A Nanobody Against a Predicted CoA-Binding Protein

The starting design is a nanobody of 115 residues with no reliably defined position on its target, a predicted CoA-binding protein from Clostridiaceae. Every structure and outcome described here is a computed prediction, and none has been measured.

Target: MEAKDFLKYKNWVVAGDVLNEMKYAGRIYQKLNRRGYHVAGLHPKEENPSVFKSFQDLEGEDVKYEVLNLVINPTRGLEIVQDAEAYGIKMVLAQPGARSYEIQDFCVKHGMEYVEGCTLVELSY

Starting binder: QLQLVESGGGLVQAGGSMRLSCAASRNIRDYEVGWHRQAPGKQRELVAKIIERFTKYADSVKGRFTISRDNTKNTVYLQMNSLKVEDTAVYYCAAFEFIDDETYWGQGTQVTVSS

A model of the two together, with the target as the first chain:
Amino acid sequence: MEAKDFLKYKNWVVAGDVLNEMKYAGRIYQKLNRRGYHVAGLHPKEENPSVFKSFQDLEGEDVKYEVLNLVINPTRGLEIVQDAEAYGIKMVLAQPGARSYEIQDFCVKHGMEYVEGCTLVELSY
Amino acid sequence: QLQLVESGGGLVQAGGSMRLSCAASRNIRDYEVGWHRQAPGKQRELVAKIIERFTKYADSVKGRFTISRDNTKNTVYLQMNSLKVEDTAVYYCAAFEFIDDETYWGQGTQVTVSS
Repeated sequence: MEAKDFLKYKNWVVAGDVLNEMKYAGRIYQKLNRRGYHVAGLHPKEENPSVFKSFQDLEGEDVKYEVLNLVINPTRGLEIVQDAEAYGIKMVLAQPGARSYEIQDFCVKHGMEYVEGCTLVELSY
Repeated sequence: QLQLVESGGGLVQAGGSMRLSCAASRNIRDYEVGWHRQAPGKQRELVAKIIERFTKYADSVKGRFTISRDNTKNTVYLQMNSLKVEDTAVYYCAAFEFIDDETYWGQGTQVTVSS
């Protein structure tokens, strides 16, 4: 699969500083919302209750999230991907700077589709 | 810390061509890289930028300038064709880091287009 193929799925988790509209995570989060995607923000250290700290907090939602968009440093990203695997995420899209061999290897070993791409570019259609 | 060094600037006649290069001190694969310019008495403006396969150009340079990159050489290029006097400026290489939202700048290279 390519990054554009993930846009067919409407339920996304964006891992990163999604409330900061000056950052790429924030721009991605806002643009997905404007395009009609059902998007949750996830950041382990976020204090704002509108952003989830973990995939366990997503278990109470009425929708099953399908795509994890990584917009966070790869060390934190690997931990999030491990939790995403337990939740049942099958599709991981890694933004520039959020990529690592360790994340890719984990995804491959656990039957998760790992793609490197740029969400804002793919949303430019 | 990422360092950027521009080269290739100088004097060129209107209608001519020039190629700018920007050498990065490390791999730039995960950066958005580009060129900005600042003419005397004007604010710095974006000329062109590239991320992965996607490019964006200022309207004033579309069709005349081409940005490209060679990740194996950690280098970004700006091919400038059909140069005009109004293209006279200091050209700066820039690289944007997505996770921490930091911008790294080169020292600039002068491009002077004479009629």

Residues are numbered sequentially along each chain, without an antibody scheme. All swaps are in the binder's loops, CDR1, CDR2 and CDR3. Each trial is made from, and compared with, the best design so far, called the reference.

In trial 1, the binder undergoes Glu32Tyr + Phe54Val, and its complex is predicted to form less readily. CDR1 trades an acid for an aromatic ring, while CDR2 loses a ring. Neither design has a dependable pose, so contacts cannot explain the result.

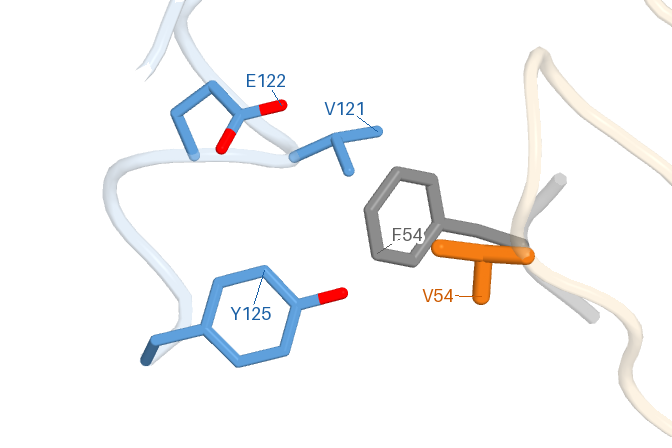
Phe54Val with target Val121, Glu122 and Tyr125; close-ups show the old side chain in gray, the new in orange and target residues in blue. These views use one predicted model apiece and draw its polar contacts as dashes; some don't hold up in repeat predictions, and the text doesn't count them.

After Arg29Tyr + Glu32Ile in trial 2, predicted affinity is reduced. Two charged CDR1 side chains become more hydrophobic, and the binder's placement remains uncertain.

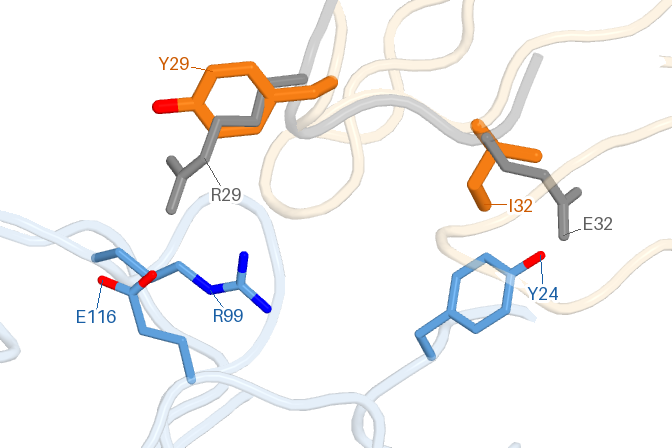
Arg29Tyr + Glu32Ile with target Tyr24, Arg99 and Glu116.

For Arg53Met + Ile99Phe in trial 3, the computation gives weaker binding. CDR2 loses a positive charge and CDR3 gains a ring, again without a trustworthy pose to interpret.

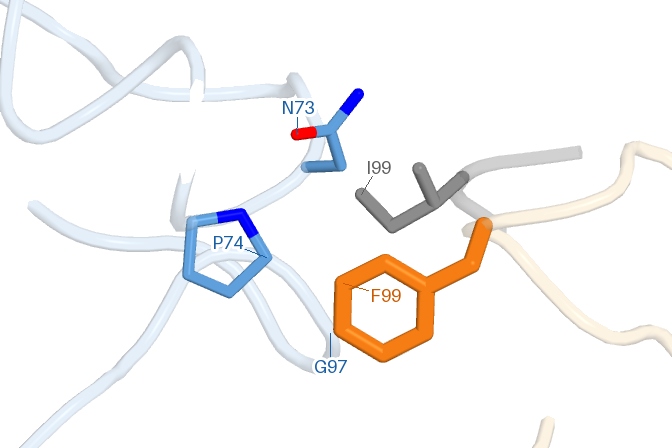
Ile99Phe with target Asn73, Pro74 and Gly97, the old binder laid onto the new pose.

With Ile99Val + Asp101Glu in trial 4, the complex is expected to form less readily. These conservative CDR3 swaps shorten a hydrophobic side chain and lengthen an acidic one, leaving the pose unsettled.

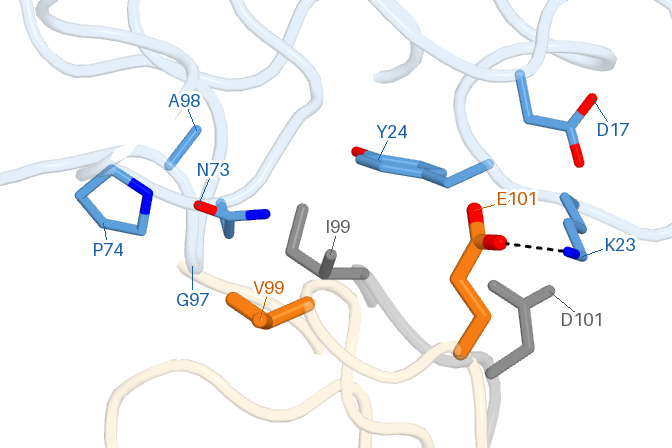
Ile99Val + Asp101Glu with target Lys23, Tyr24, Asn73 and Gly97.

Modelled affinity after Arg53Leu + Phe54Ile, trial 5, is reduced. Two neighbouring aliphatic side chains in CDR2 do not establish a definite interface, and the starting design remains the reference.

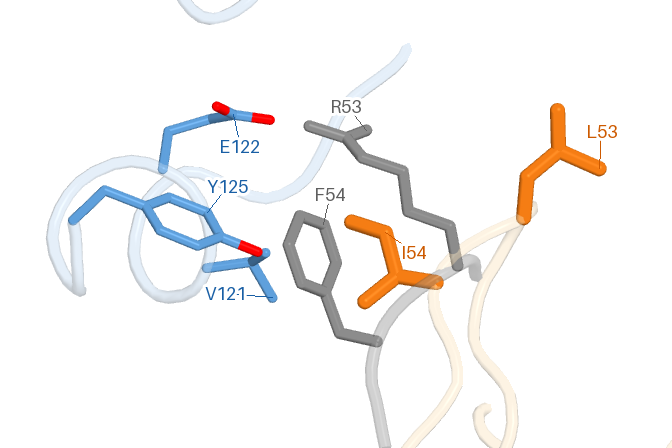
Arg53Leu + Phe54Ile with target Val121, Glu122 and Tyr125.

For Phe54Tyr + Asp100Glu in trial 6, computed binding is tighter. The binder now has a credible pose. In CDR2, Tyr54 rests against target Val121, in a helix, and hydrogen-bonds to target Glu122. Tyrosine offers both a ring and a hydroxyl, which plausibly suits this mixed surface. In CDR3, Glu100 only grazes target Lys23. Neither swap is tested alone, and both enter the new reference.

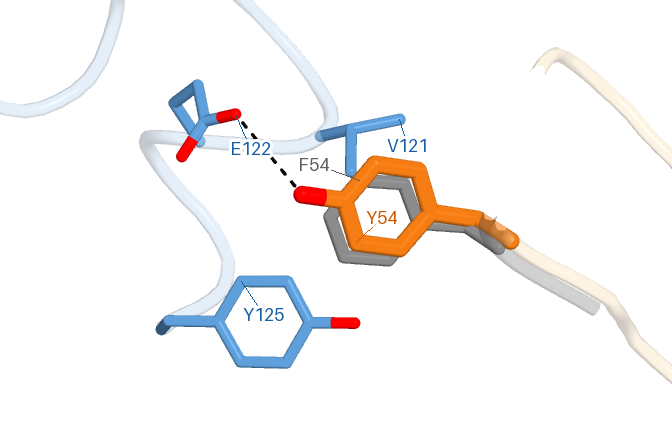
Phe54Tyr with target Val121, Glu122 and Tyr125.

When the binder undergoes Asp30Glu + Asp101Ser in trial 7, its complex is predicted to form far more readily. In CDR1, Asp30 lies against target Pro96 and Gly97 and forms a salt bridge with target Arg99. Glu30, one methylene longer, keeps the bridge and the proline contact, packs against that arginine, and hydrogen-bonds to the target's Gly97 backbone.

In CDR3, Ser101 retains the aspartate's contact with target Lys23 and adds a hydrogen bond to the backbone of target Tyr24. Binder Glu100 also gains a salbridge partner in that lysine, perhaps because a competing acid is gone. Both swaps are carried forward.

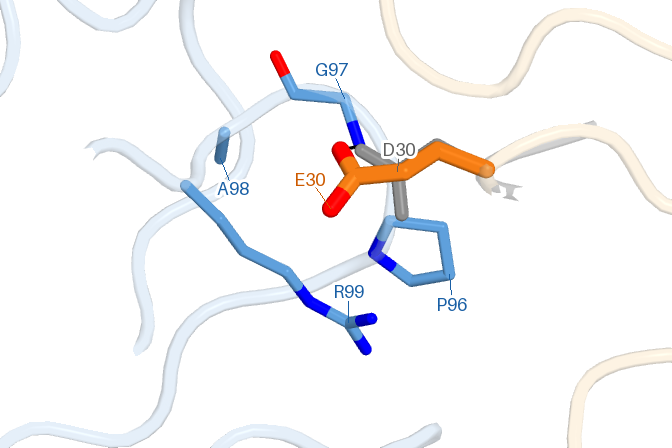
Asp30Glu with target Pro96, Gly97, Ala98 and Arg99.

After Arg29Lys + Arg53Ser in trial 8, predicted affinity is improved. Neither position, in CDR1 and CDR2 respectively, touches the target consistently before or after. Elsewhere, binder Ile51 leaves target Pro96, and binder Tyr54 loses its hydrogen bond to target Glu122. The contacts do not explain the gain, though they suggest that this bond is dispensable. The pair joins the reference.

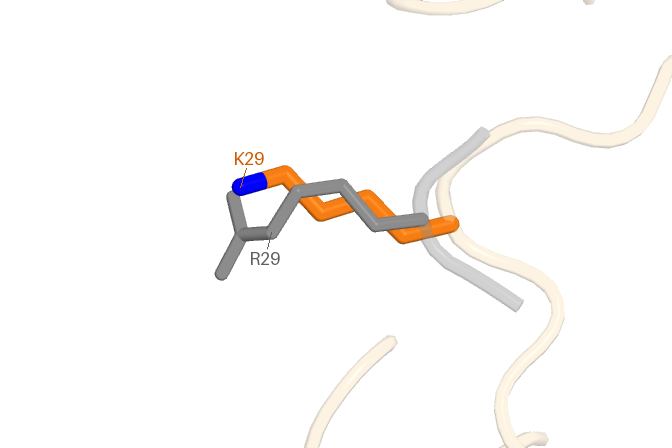
Arg29Lys, with no target residue near enough to draw.

For Glu30Asp alone in trial 9, the computation gives weaker binding. The shorter acid sits against target Pro96 and Gly97, but loses the backbone hydrogen bond and both the packing and the salt bridge with target Arg99. Since the charge is unchanged, reach appears to be what distinguishes glutamate here.

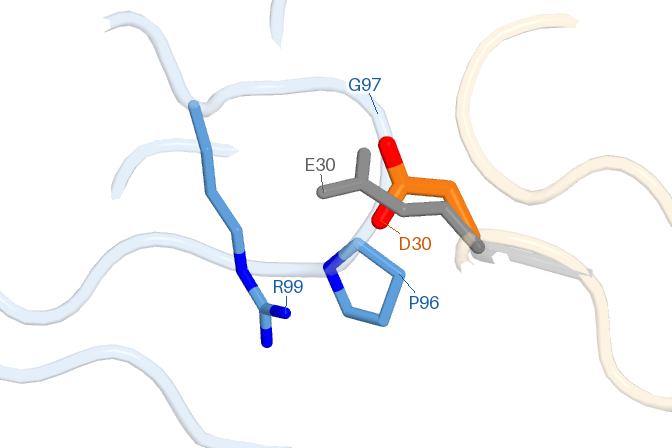
Glu30Asp with target Pro96, Gly97 and Arg99.

With Ile99Phe in trial 10, the complex is expected to form far less readily. Ile99 of CDR3 nestles among target Val71, Ile72, Gly97 and Ala98, spanning two loops. With phenylalanine there, the binder can no longer be placed reliably. A rigid ring is probably too bulky for a site that accommodates a branched aliphatic chain.

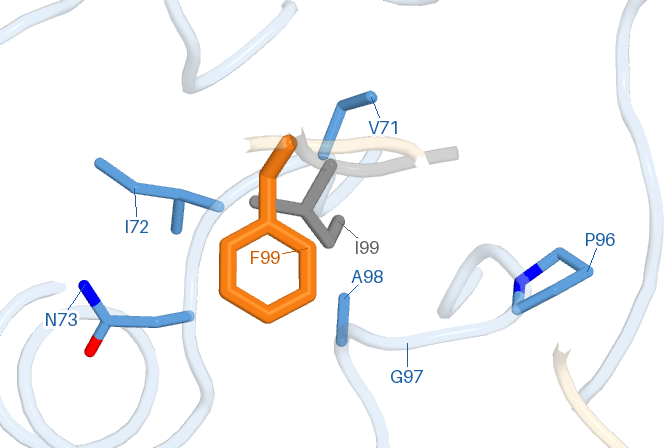
Ile99Phe with target Val71, Ile72, Gly97 and Ala98.

Modelled affinity after Ile99Val + Ser101Asp, trial 11, is greatly reduced. The binder's smaller Val99 loses target Val71 while keeping the other neighbours of isoleucine. Its Asp101, like serine, touches target Lys23 and bonds to the target's Tyr24 backbone. An underfilled hydrophobic site could be responsible, as could the return of a charge beside binder Glu100, and the trial cannot separate them.

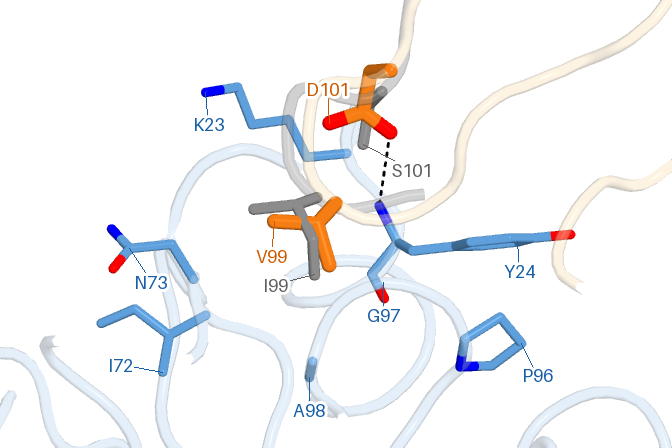
Ile99Val + Ser101Asp with target Lys23, Tyr24, Ile72, Gly97 and Ala98.

For Tyr54Asp + Ile99Leu in trial 12, computed binding is weaker. Binder Asp54 stays against target Val121 and gains a hydrogen bond to target Tyr125. Leucine, the same size as isoleucine but differently branched, exchanges target Ala98 for Asn73. The binder also loses the Glu30 salt bridge to target Arg99 and the Phe96 contact with target Tyr24. These wider losses may outweigh the new bond.

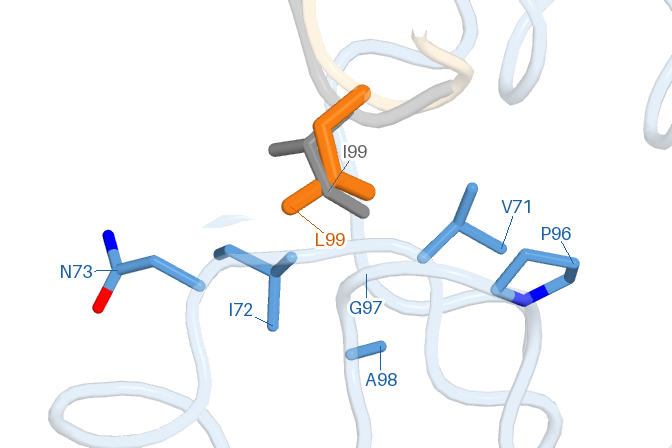
Ile99Leu with target Val71, Ile72, Asn73, Gly97 and Ala98.

If the binder undergoes Glu52Asp + Ser101Tyr, as in trial 13, its complex is predicted to form much less readily. Asp52 in CDR2 preserves the salt bridge to target Arg99. Binder Tyr101 spreads across target Met22, Lys23 and Tyr24, bonding to the backbone of Met22 in place of Tyr24.

Elsewhere, binder Ile51 and Tyr54 gain contacts with target Pro96 and Cys118, respectively. However, binder Glu30 leaves target Pro96, binder Ile99 leaves target Ala98, and binder Lys29 approaches the like charge of target Arg99. The bulky tyrosine may strain the overall fit despite touching more of the target.

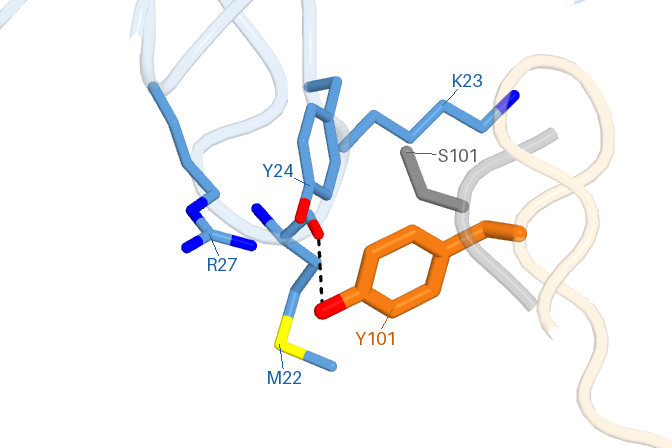
Ser101Tyr with target Met22, Lys23, Tyr24 and Arg27.

After Tyr54Leu + Phe96Gln in trial 14, predicted affinity is sharply reduced. Binder position 54 moves from target Val121 to Ser124. In CDR3, where Phe96 leans on target Tyr24, the polar Gln96 merely brushes that ring and target Met22. Binder Ile51 now meets target Tyr24, but binder Ser101 loses its backbone hydrogen bond, and binder Lys49 comes near the positive target Arg27. The loss of either aromatic ring, or both, could underlie this rearrangement.

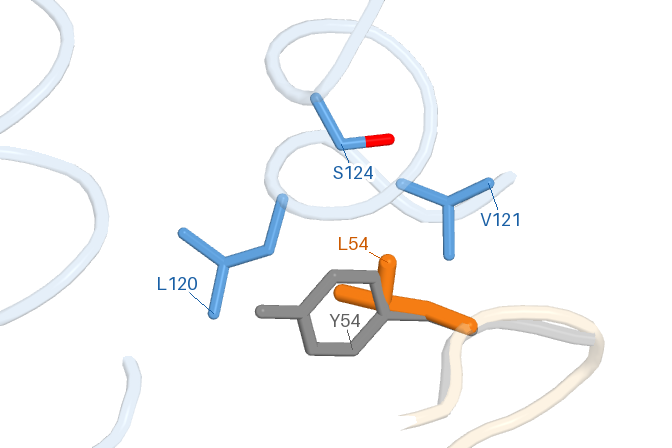
Tyr54Leu with target Leu120, Val121 and Ser124, the old binder laid onto the new pose.

For Glu30Ala + Phe98Leu in trial 15, the computation gives far weaker binding. Alanine lacks glutamate's hydrogen bond and salt bridge, and scarcely reaches target Pro96 and Gly97. In CDR3, Leu98 keeps phenylalanine's partners, target Tyr24 and Pro96. Binder Glu52 picks up that proline, while binder Ile99 loses target Ala98. Trial 9 makes the missing glutamate a likely contributor, although leucine may add to the cost.

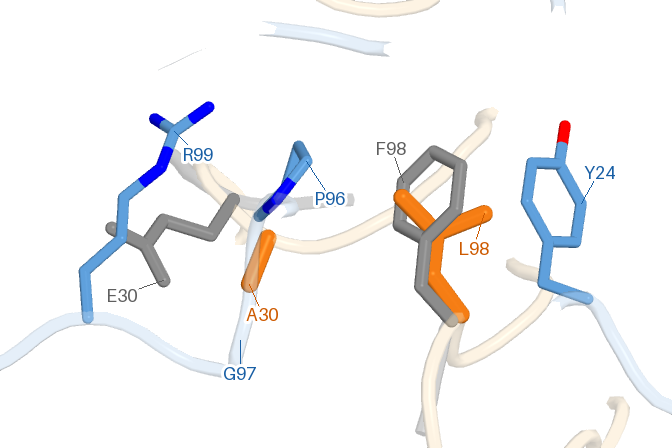
Glu30Ala + Phe98Leu with target Tyr24, Pro96, Gly97 and Arg99.

With Glu52Asp alone in trial 16, the complex is expected to form more readily. The salt bridge to target Arg99 persists, and binder Ile51 regains target Pro96. The shorter acid may draw CDR2 closer while keeping its charged partner. This result also suggests that the loss in trial 13 comes from Ser101Tyr, alone or in combination. The Asp52 design becomes the reference.

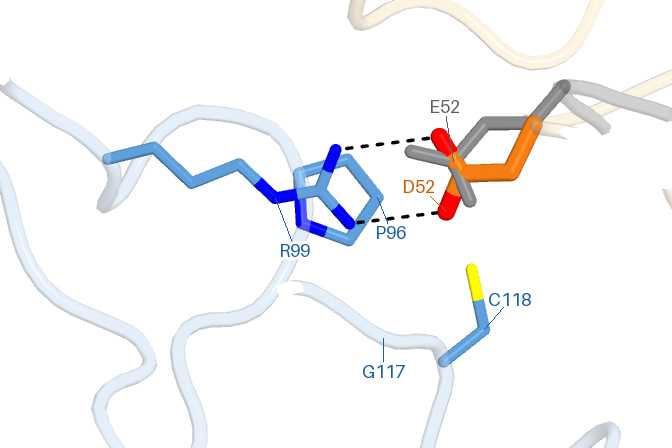
Glu52Asp with target Pro96, Arg99, Gly117 and Cys118.

Modelled affinity after Asp52Pro + Phe98Thr, trial 17, is greatly reduced. Binder Pro52 has no charge to offer target Arg99 and lies against target Glu116 instead. Binder Thr98 still touches target Tyr24 and Pro96, and adds hydrogen bonding to the latter's backbone. Yet the pose shifts: binder Glu30 loses its bond to target Gly97 and its packing against target Arg99, and binder Ile51 leaves target Pro96. The new hydrogen bonds apparently cannot offset the combined disruption.

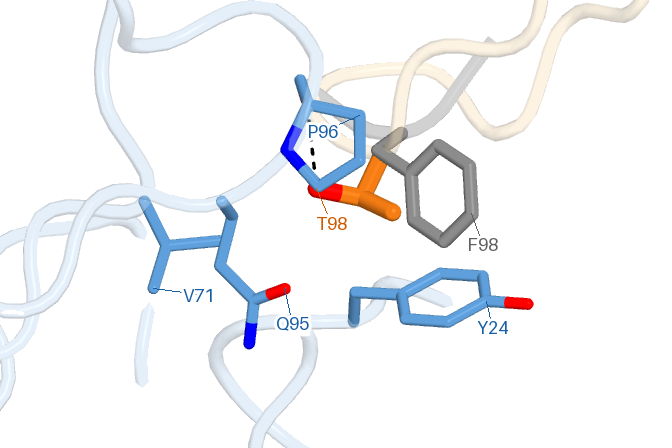
Phe98Thr with target Tyr24, Val71, Gln95 and Pro96.

The best design overall is that of trial 16, carrying Arg29Lys + Asp30Glu + Glu52Asp + Arg53Ser + Phe54Tyr + Asp100Glu + Asp101Ser. Its interface is modelled with confidence, and its predicted binding is far better than that of the starting design.

Final binder: QLQLVESGGGLVQAGGSMRLSCAASRNIKEYEVGWHRQAPGKQRELVAKIIDSYTKYADSVKGRFTISRDNTKNTVYLQMNSLKVEDTAVYYCAAFEFIESETYWGQGTQVTVSS

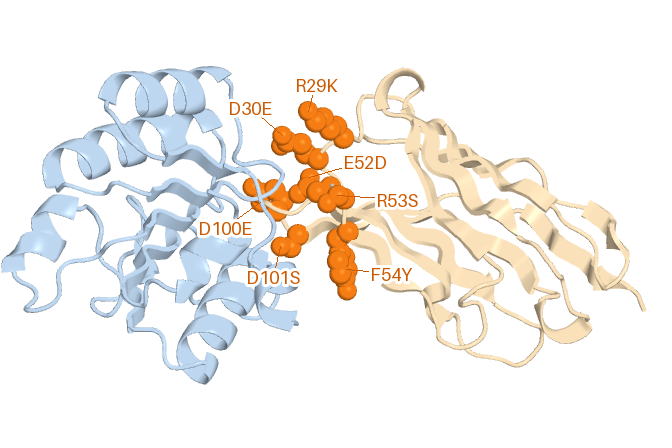
The final complex, with the target pale blue, the binder pale orange and side chains that differ from the start as orange spheres.

The predictions favor a binder that surrounds the target loop from Pro96 to Arg99 with acids of suitable length. Binder position 30 prefers glutamate, which in the final model lies against target Pro96 and Arg99 and bonds to the Gly97 backbone. Position 52 prefers aspartate, which supplies the salt bridge to that arginine. Nearby, binder Ile51 covers target Pro96 and Cys118, and binder Tyr54 covers target Val121 and Tyr125.

In CDR3, the predictions favor isoleucine at 99, fitted against target Val71, Ile72, Gly97 and Ala98. They also favor glutamate at 100 for target Lys23, a small, neutral serine at 101 for the target's Tyr24 backbone, and phenylalanines at 96 and 98 against that same tyrosine, although these preferences, like that at 54, rest on paired swaps. The changes to avoid are a ring at 99, a shorter side chain at 30 and, less certainly, bulk or negative charge at 101 and removal of the interface aromatics or the acid at 52.